Researcher: The target is the carboxypeptidase-like regulatory domain-containing protein from Pinibacter.

Target sequence: MRALLTGMFLSGLTVFGFAKANTQCNGTVEDKITGQPVEGAVVILKNKADNHVFKTITAANGKFIFPSIKAGSYETIVNFLDYNKKQKDIVVKSGAENKLDLKVSLSANAEIKEISPVK

Starting minibinder: SDEDLEKLSEEELRDEIRQVLIKLVSIPADDPDVPGYIKRLKKLTKTFKRKFKGEGKEPLYRLARIMLSAAKFLDSPEVRQILRDEVRKLMANN

Structure prediction before any mutation:
């Protein structure tokens, strides 16, 4: 099999899979008012070209990871309790660090309802 | 059933919460019983918070709140896998 001459001329395999390779996107969700990490938030990336949707949940330190998503432009949505709002867009690039740090305004609707004492 | 929650001991209430968490990650997201389990989990966590001073850092209570926050996304395989893993960790920790 002599695939060496046919497939390997252009700097190896990175050229063949670069545009289609899945990659990682990670980041944090913080409450903009308190500065505290938001655990249990659902972070949603919706691909603007094909509407494919990826979802993940933030951990105790507010961190999240999308371990394998395709490169492209994405809308970002954060859902937590009654909070459900579009955030900044992100361009996810193969072979690059894709970091998405989000600050959300959870104040009165989410945290005050949770914290209010039960009589 | 709702009136029975006030009679539960702390450990019985914890057992009820654990059982509902396990069920929610085990049955299909479109199971007709899912809304009932979510409603029951809401009542259980509210009762737990009231009777036991709402310890916000207690692992079982935290996971119950996370489950309630993410409940509308139980049809997402990614979300379900994360929640199932958290339930598994909780059960292994006793």
């Amino acid at each position: 099999m002599r695939a060496l001459l046919t497939g390997m001329f252009l700097s190896g395999l990175t050229v063949f899979g670069f545009a289609k390779a899945n990659t990682q996107c990670n980041g944090t969700v913080e409450d903009k008012i308190t500065g505290q990490p938001v655990e249990g938030a659902v972070v949603i990336l919706k691909n603007k070209a094909d509407n494919h949707v990826f979802k993940t949940i933030t951990a105790a330190n507010g961190k999240f990871i999308f371990p394998s998503i395709k490169a492209g432009s994405y809308e970002t949505i954060v859902n937590f309790l009654d909070y459900n709002k579009k955030q900044k867009d992100i361009v996810v690039k193969s072979g690059a660090e894709n970091k998405l740090d989000l600050k959300v305004s959870l104040s009165a609707n989410a945290e005050i309802k949770e914290i209010s004492p039960v009589k | 059933s709702d009136e029975d929650l006030e009679k539960l001991s702390e450990e019985e209430l914890r057992d009820e919460i654990r059982q509902v968490l396990i069920k929610l990650v085990s049955i299909p997201a479109d199971d007709p019983d899912v809304p009932g389990y979510i409603k029951r989990l809401k009542k259980l966590t509210k009762t737990f918070k009231r009777k036991f001073k709402g310890e916000g850092k207690e692992p079982l209570y935290r996971l119950a709140r996370i489950m309630l926050s993410a409940a509308k996304f139980l049809d997402s395989p990614e979300v379900r896998q994360i929640l199932r893993d958290e339930v598994r960790k909780l059960m292994a920790n006793n």

Modeller: All structures and effects on binding here are computed, not measured.

Researcher: What happens with K49R and K72L in the binder?

Modeller: This mutant is predicted to bind more weakly, so the starting design remains the baseline. K49 originally grazes target E114, I115 and S116, and K72 grazes target N79 and L81. The mutant cannot be placed reliably, leaving the cause unclear.

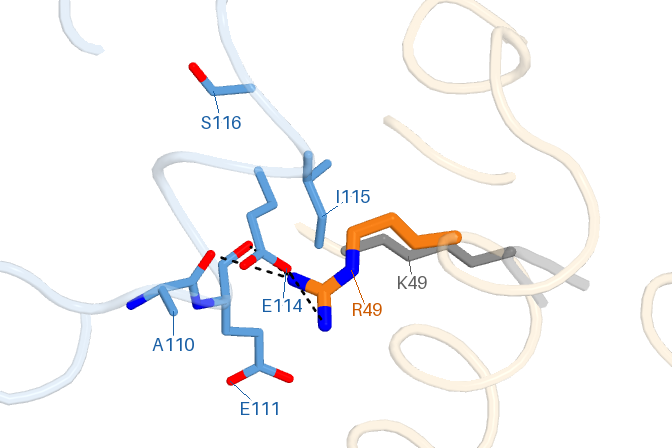
K49R near target E114, I115 and S116, with the old side chain gray, the new one orange and target residues blue. Throughout, dashed lines are the polar contacts of just the one model drawn; the text counts only contacts that most of the models share.

Researcher: What about I66F with S76V?

Modeller: The pair is expected to reduce affinity sharply. In the baseline, I66 on helix 3 rests against target E39 and G40, while loop residue S76 brushes target K55. Phenylalanine may be too bulky there, but no dependable pose emerges, and valine could also contribute.

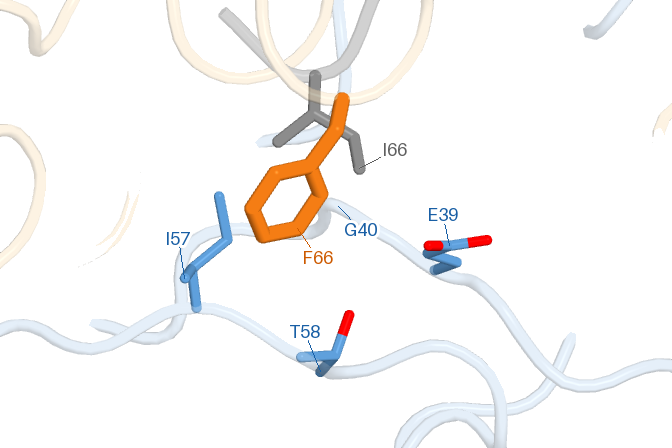
I66F with target E39, G40, I57 and T58.

Researcher: And R62Q alone?

Modeller: It is predicted to diminish binding. R62, on helix 3, forms a salt bridge with target E39. Neutral glutamine hardly reaches that carboxylate and the binder shifts, suggesting that the interaction helps hold it in place.

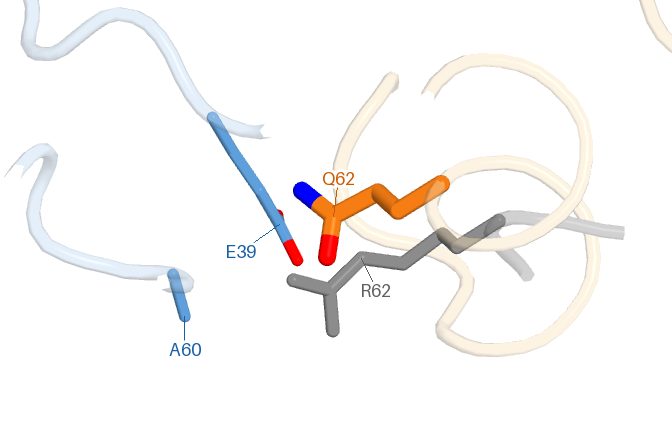
R62Q beside target E39 and A60.

Researcher: How does R62L fare alongside S69N?

Modeller: Together they are predicted to destabilize the complex. Leucine gives up the salt bridge to target E39. Further along helix 3, S69 hydrogen-bonds to the backbone of target G40 and L81, whereas asparagine only lies against G40 and F80. Binder K72 gains a bond to the target's L81 backbone, but binder F73 loses target K55. Either substitution could be responsible.

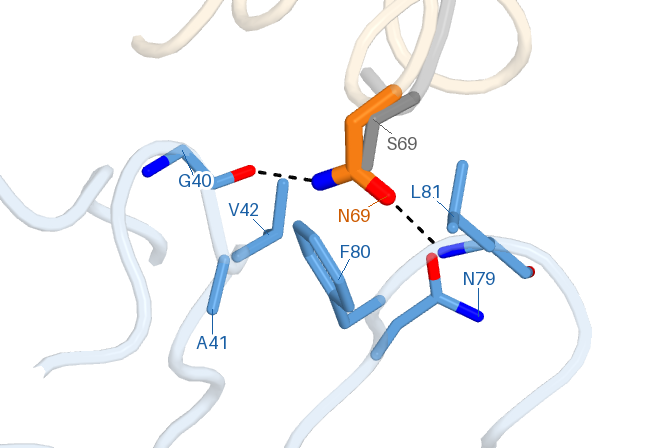
S69N among target G40, N79, F80 and L81.

Researcher: What do R62Y and R65N do?

Modeller: They are predicted to be very harmful, and no trustworthy pose results. Tyrosine cannot reproduce the salt bridge to target E39, which may matter. R65 has no stable target contact in this baseline, but its replacement cannot be cleared of blame.

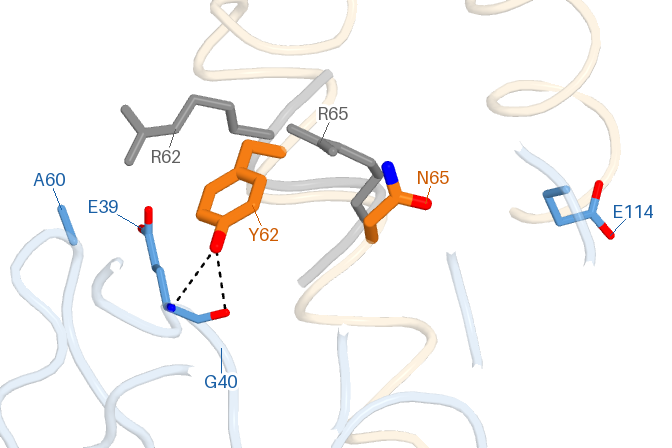
R62Y and R65N with target E39, G40, A60 and E114.

Researcher: On helix 4, what about V79I with E86R?

Modeller: This pair is expected to enhance affinity and becomes the baseline. V79 contacts only target I57, while the larger isoleucine spans K55, T56 and I57. E86 has no lasting partner, but arginine lies along target I57 and hydrogen-bonds to the backbone of I57 and T58, a role suited to its long chain and donor-rich tip. The pose also shifts, and neither substitution can take sole credit.

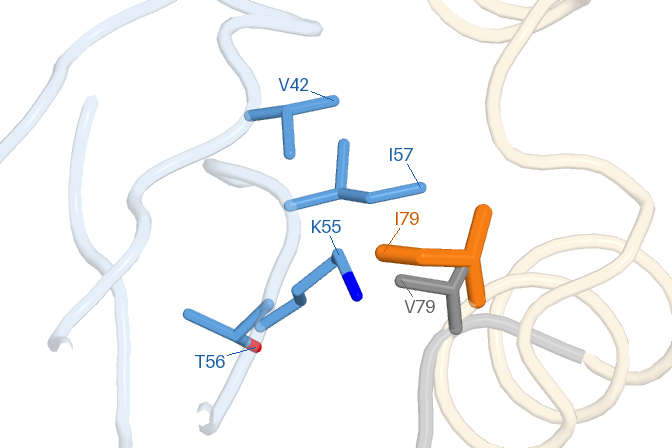
V79I with target V42, K55, T56 and I57.

Researcher: What does K46I do on helix 2?

Modeller: The mutant is predicted to bind much more tightly, and K46I is carried forward. Lysine makes no persistent contact, whereas isoleucine settles against target loop residues I112, K113 and E114. Binder K42 and R65 also gain contact with I112, and the backbone of binder S69 bonds to target N79. Burying hydrophobic surface around I112 plausibly explains the gain.

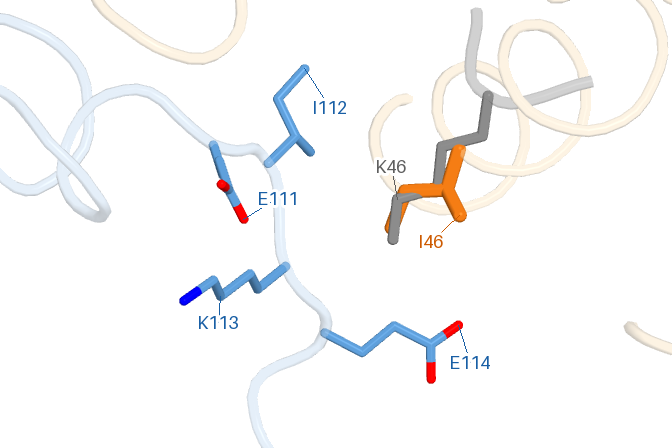
K46I beside target I112, K113 and E114.

Researcher: And R65L combined with R86V?

Modeller: That combination is predicted to diminish binding. Leucine still touches target I112 but loses the hydrogen bond R65 now makes to the target's A110 backbone. Valine abandons target I57 and T58, and binder S69 and K72 lose their bonds to target N79. The missing hydrogen bonds probably matter, though each substitution's share is unknown.

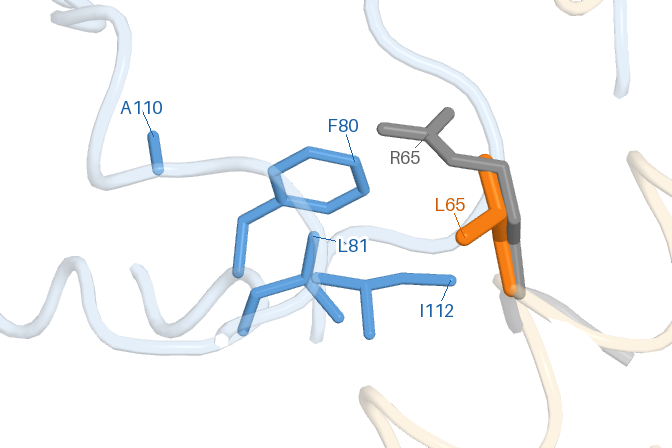
R65L with target F80, L81, A110 and I112.

Researcher: How does S69T compare?

Modeller: It is expected to reduce affinity. Threonine keeps serine's contact with target F80 and L81, but bonds to the backbone of G40 instead of L81. Both this residue and binder K72 lose their bonds to target N79, so the extra methyl group may disturb a closely fitted network.

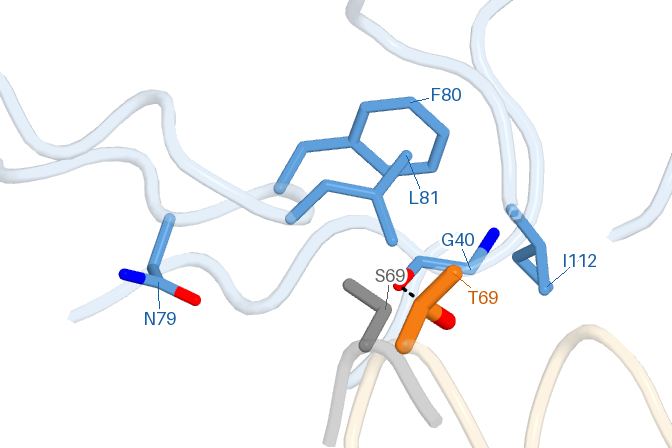
S69T among target G40, N79, F80 and L81.

Researcher: What if S69N comes with L83V?

Modeller: This mutant is predicted to bind more weakly. Asparagine bonds to the backbone of target G40 and L81, but position 69 loses its backbone bond to target N79. On helix 4, the shorter valine scarcely reaches target I57, which L83 leans against. The two effects cannot be separated.

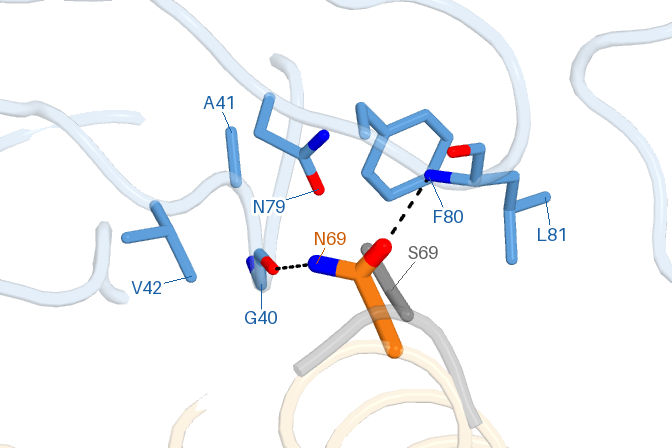
S69N with target G40, V42, N79, F80 and L81.

Researcher: What about R62N?

Modeller: It is predicted to be harmless, with no clear gain, so the baseline keeps arginine. Asparagine replaces the salt bridge to target E39 with a hydrogen bond. Engaging E39 may therefore matter more than positive charge: glutamine, on an earlier baseline, makes no such bond.

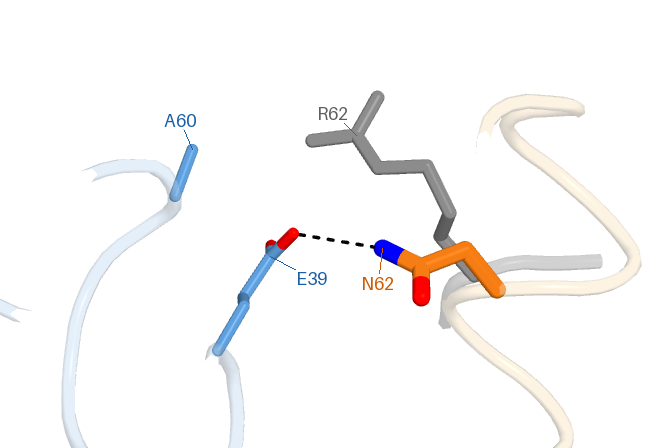
R62N beside target E39 and A60.

Researcher: And A70F, on helix 3?

Modeller: That is predicted to destabilize the complex severely. Alanine sits just within reach of target V42 and I57. A phenyl ring probably needs more room than is available, although there is no reliable mutant pose to show it.

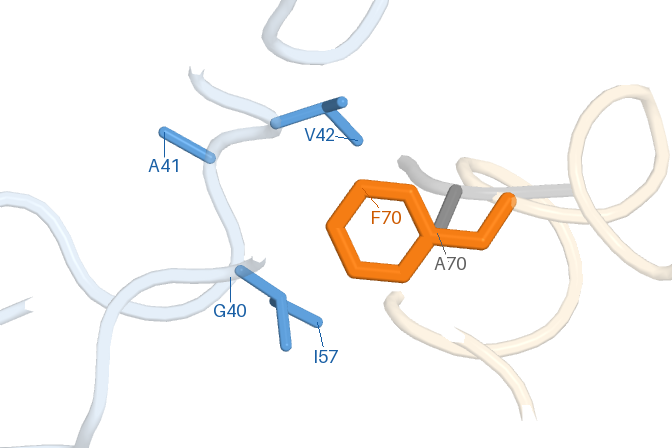
A70F with target G40, A41, V42 and I57.

Researcher: How do K43H and A70W fare together?

Modeller: They are expected to reduce affinity greatly. Histidine loses lysine's glancing contact with target E114. Tryptophan does lie against target V42, T56 and I57, but the binder moves: its E11 and R14 reach target A60 and E39, while its I46 leaves target I112 and K113. As with A70F, bulk at position 70 is a likely problem, though K43H may contribute.

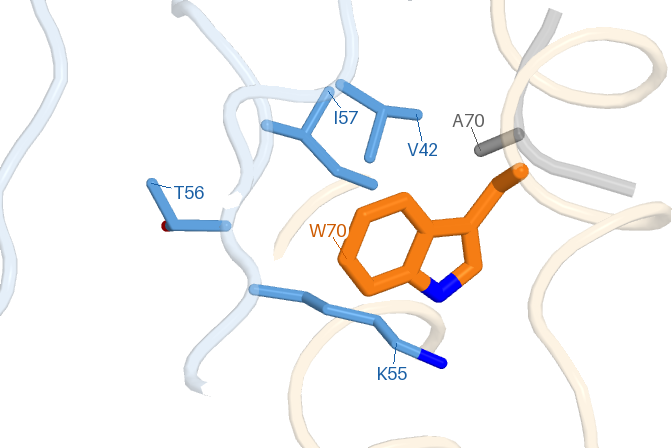
A70W with target V42, K55, T56 and I57.

Researcher: What does I66T do?

Modeller: It is predicted to boost binding and joins the baseline. Threonine keeps isoleucine's contact with target G40 but gives up E39. Binder R62 now rests against E39, and binder Y61 and R65 gain contact with target I112 and F80, respectively. A smaller side chain may let helix 3 seat better, consistent with the result for the mutant containing I66F.

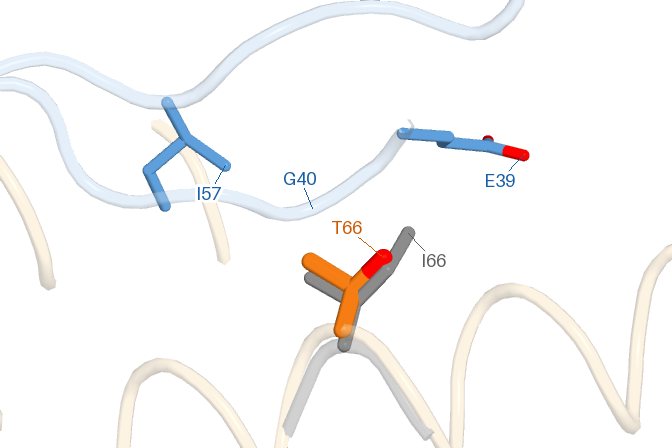
I66T beside target E39, G40 and I57.

Researcher: And I46E?

Modeller: The mutant is predicted to bind far more weakly. Glutamate keeps none of isoleucine's contacts with target I112, K113 and E114. Binder T45 and Y61 also lose I112, and binder R65 loses target F80. With lysine also faring poorly here, the position appears to need a nonpolar side chain.

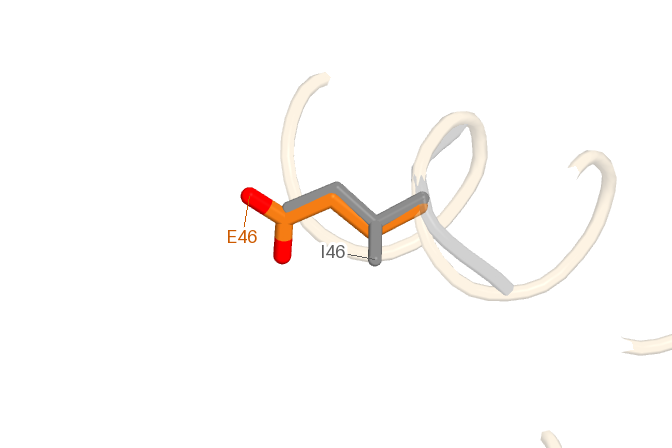
I46E with the old binder laid onto the new pose and no target residue near enough to draw.

Researcher: What happens with I79L?

Modeller: Predicted binding is about unchanged, so isoleucine stays. Leucine loses target K55, T56 and I57 as the binder shifts, and binder T45 and I46 leave target I112. Meanwhile, binder R14 forms a salt bridge with target E39, and binder R18 bonds to the target's I57 backbone. These gains may compensate, so the tie does not show that the two side chains are interchangeable.

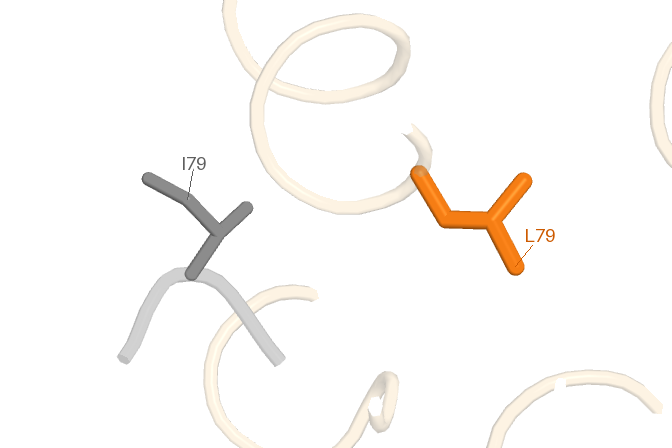
I79L with the old binder overlaid on the new pose and no target residue within drawing range.

Researcher: Which design is best overall?

Modeller: The one carrying K46I, I66T, V79I and E86R. It is predicted to bind much more tightly than the start, with a confidently modelled interface.

Final sequence: SDEDLEKLSEEELRDEIRQVLIKLVSIPADDPDVPGYIKRLKKLTITFKRKFKGEGKEPLYRLARTMLSAAKFLDSPEIRQILRDRVRKLMANN

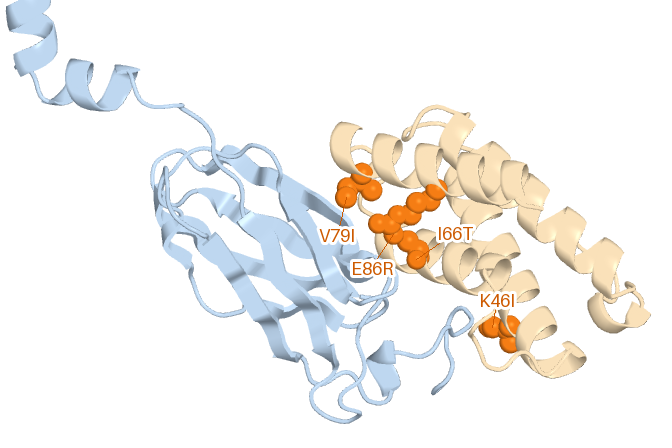
The final complex, with the target pale blue, the binder pale orange and side chains that differ from the start as orange spheres.

Researcher: What does this target want from a binder?

Modeller: The predictions most clearly favor a hydrophobic side chain at binder position 46, where isoleucine joins T45, Y61, R65 and L68 around target I112.

On helix 3, they favor arginine or asparagine at 62 to bond with target E39, a compact threonine at 66 against target G40, and a small alanine at 70. Serine is preferred at 69, hydrogen-bonding to target G40, N79 and L81. In the following loop, binder K72 bonds to target N79, and binder F73, never varied, covers target V42, I44, K55 and N79.

On helix 4, the favored arrangement puts nonpolar I79, I82 and L83 around target I57, with binder R86 bonding to the backbone of I57 and T58, though the support comes mostly from paired substitutions.

The predictions argue against charge at 46, aromatic bulk at 70 and probably 66, enlarging serine 69, and any residue at 62 that lets go of target E39.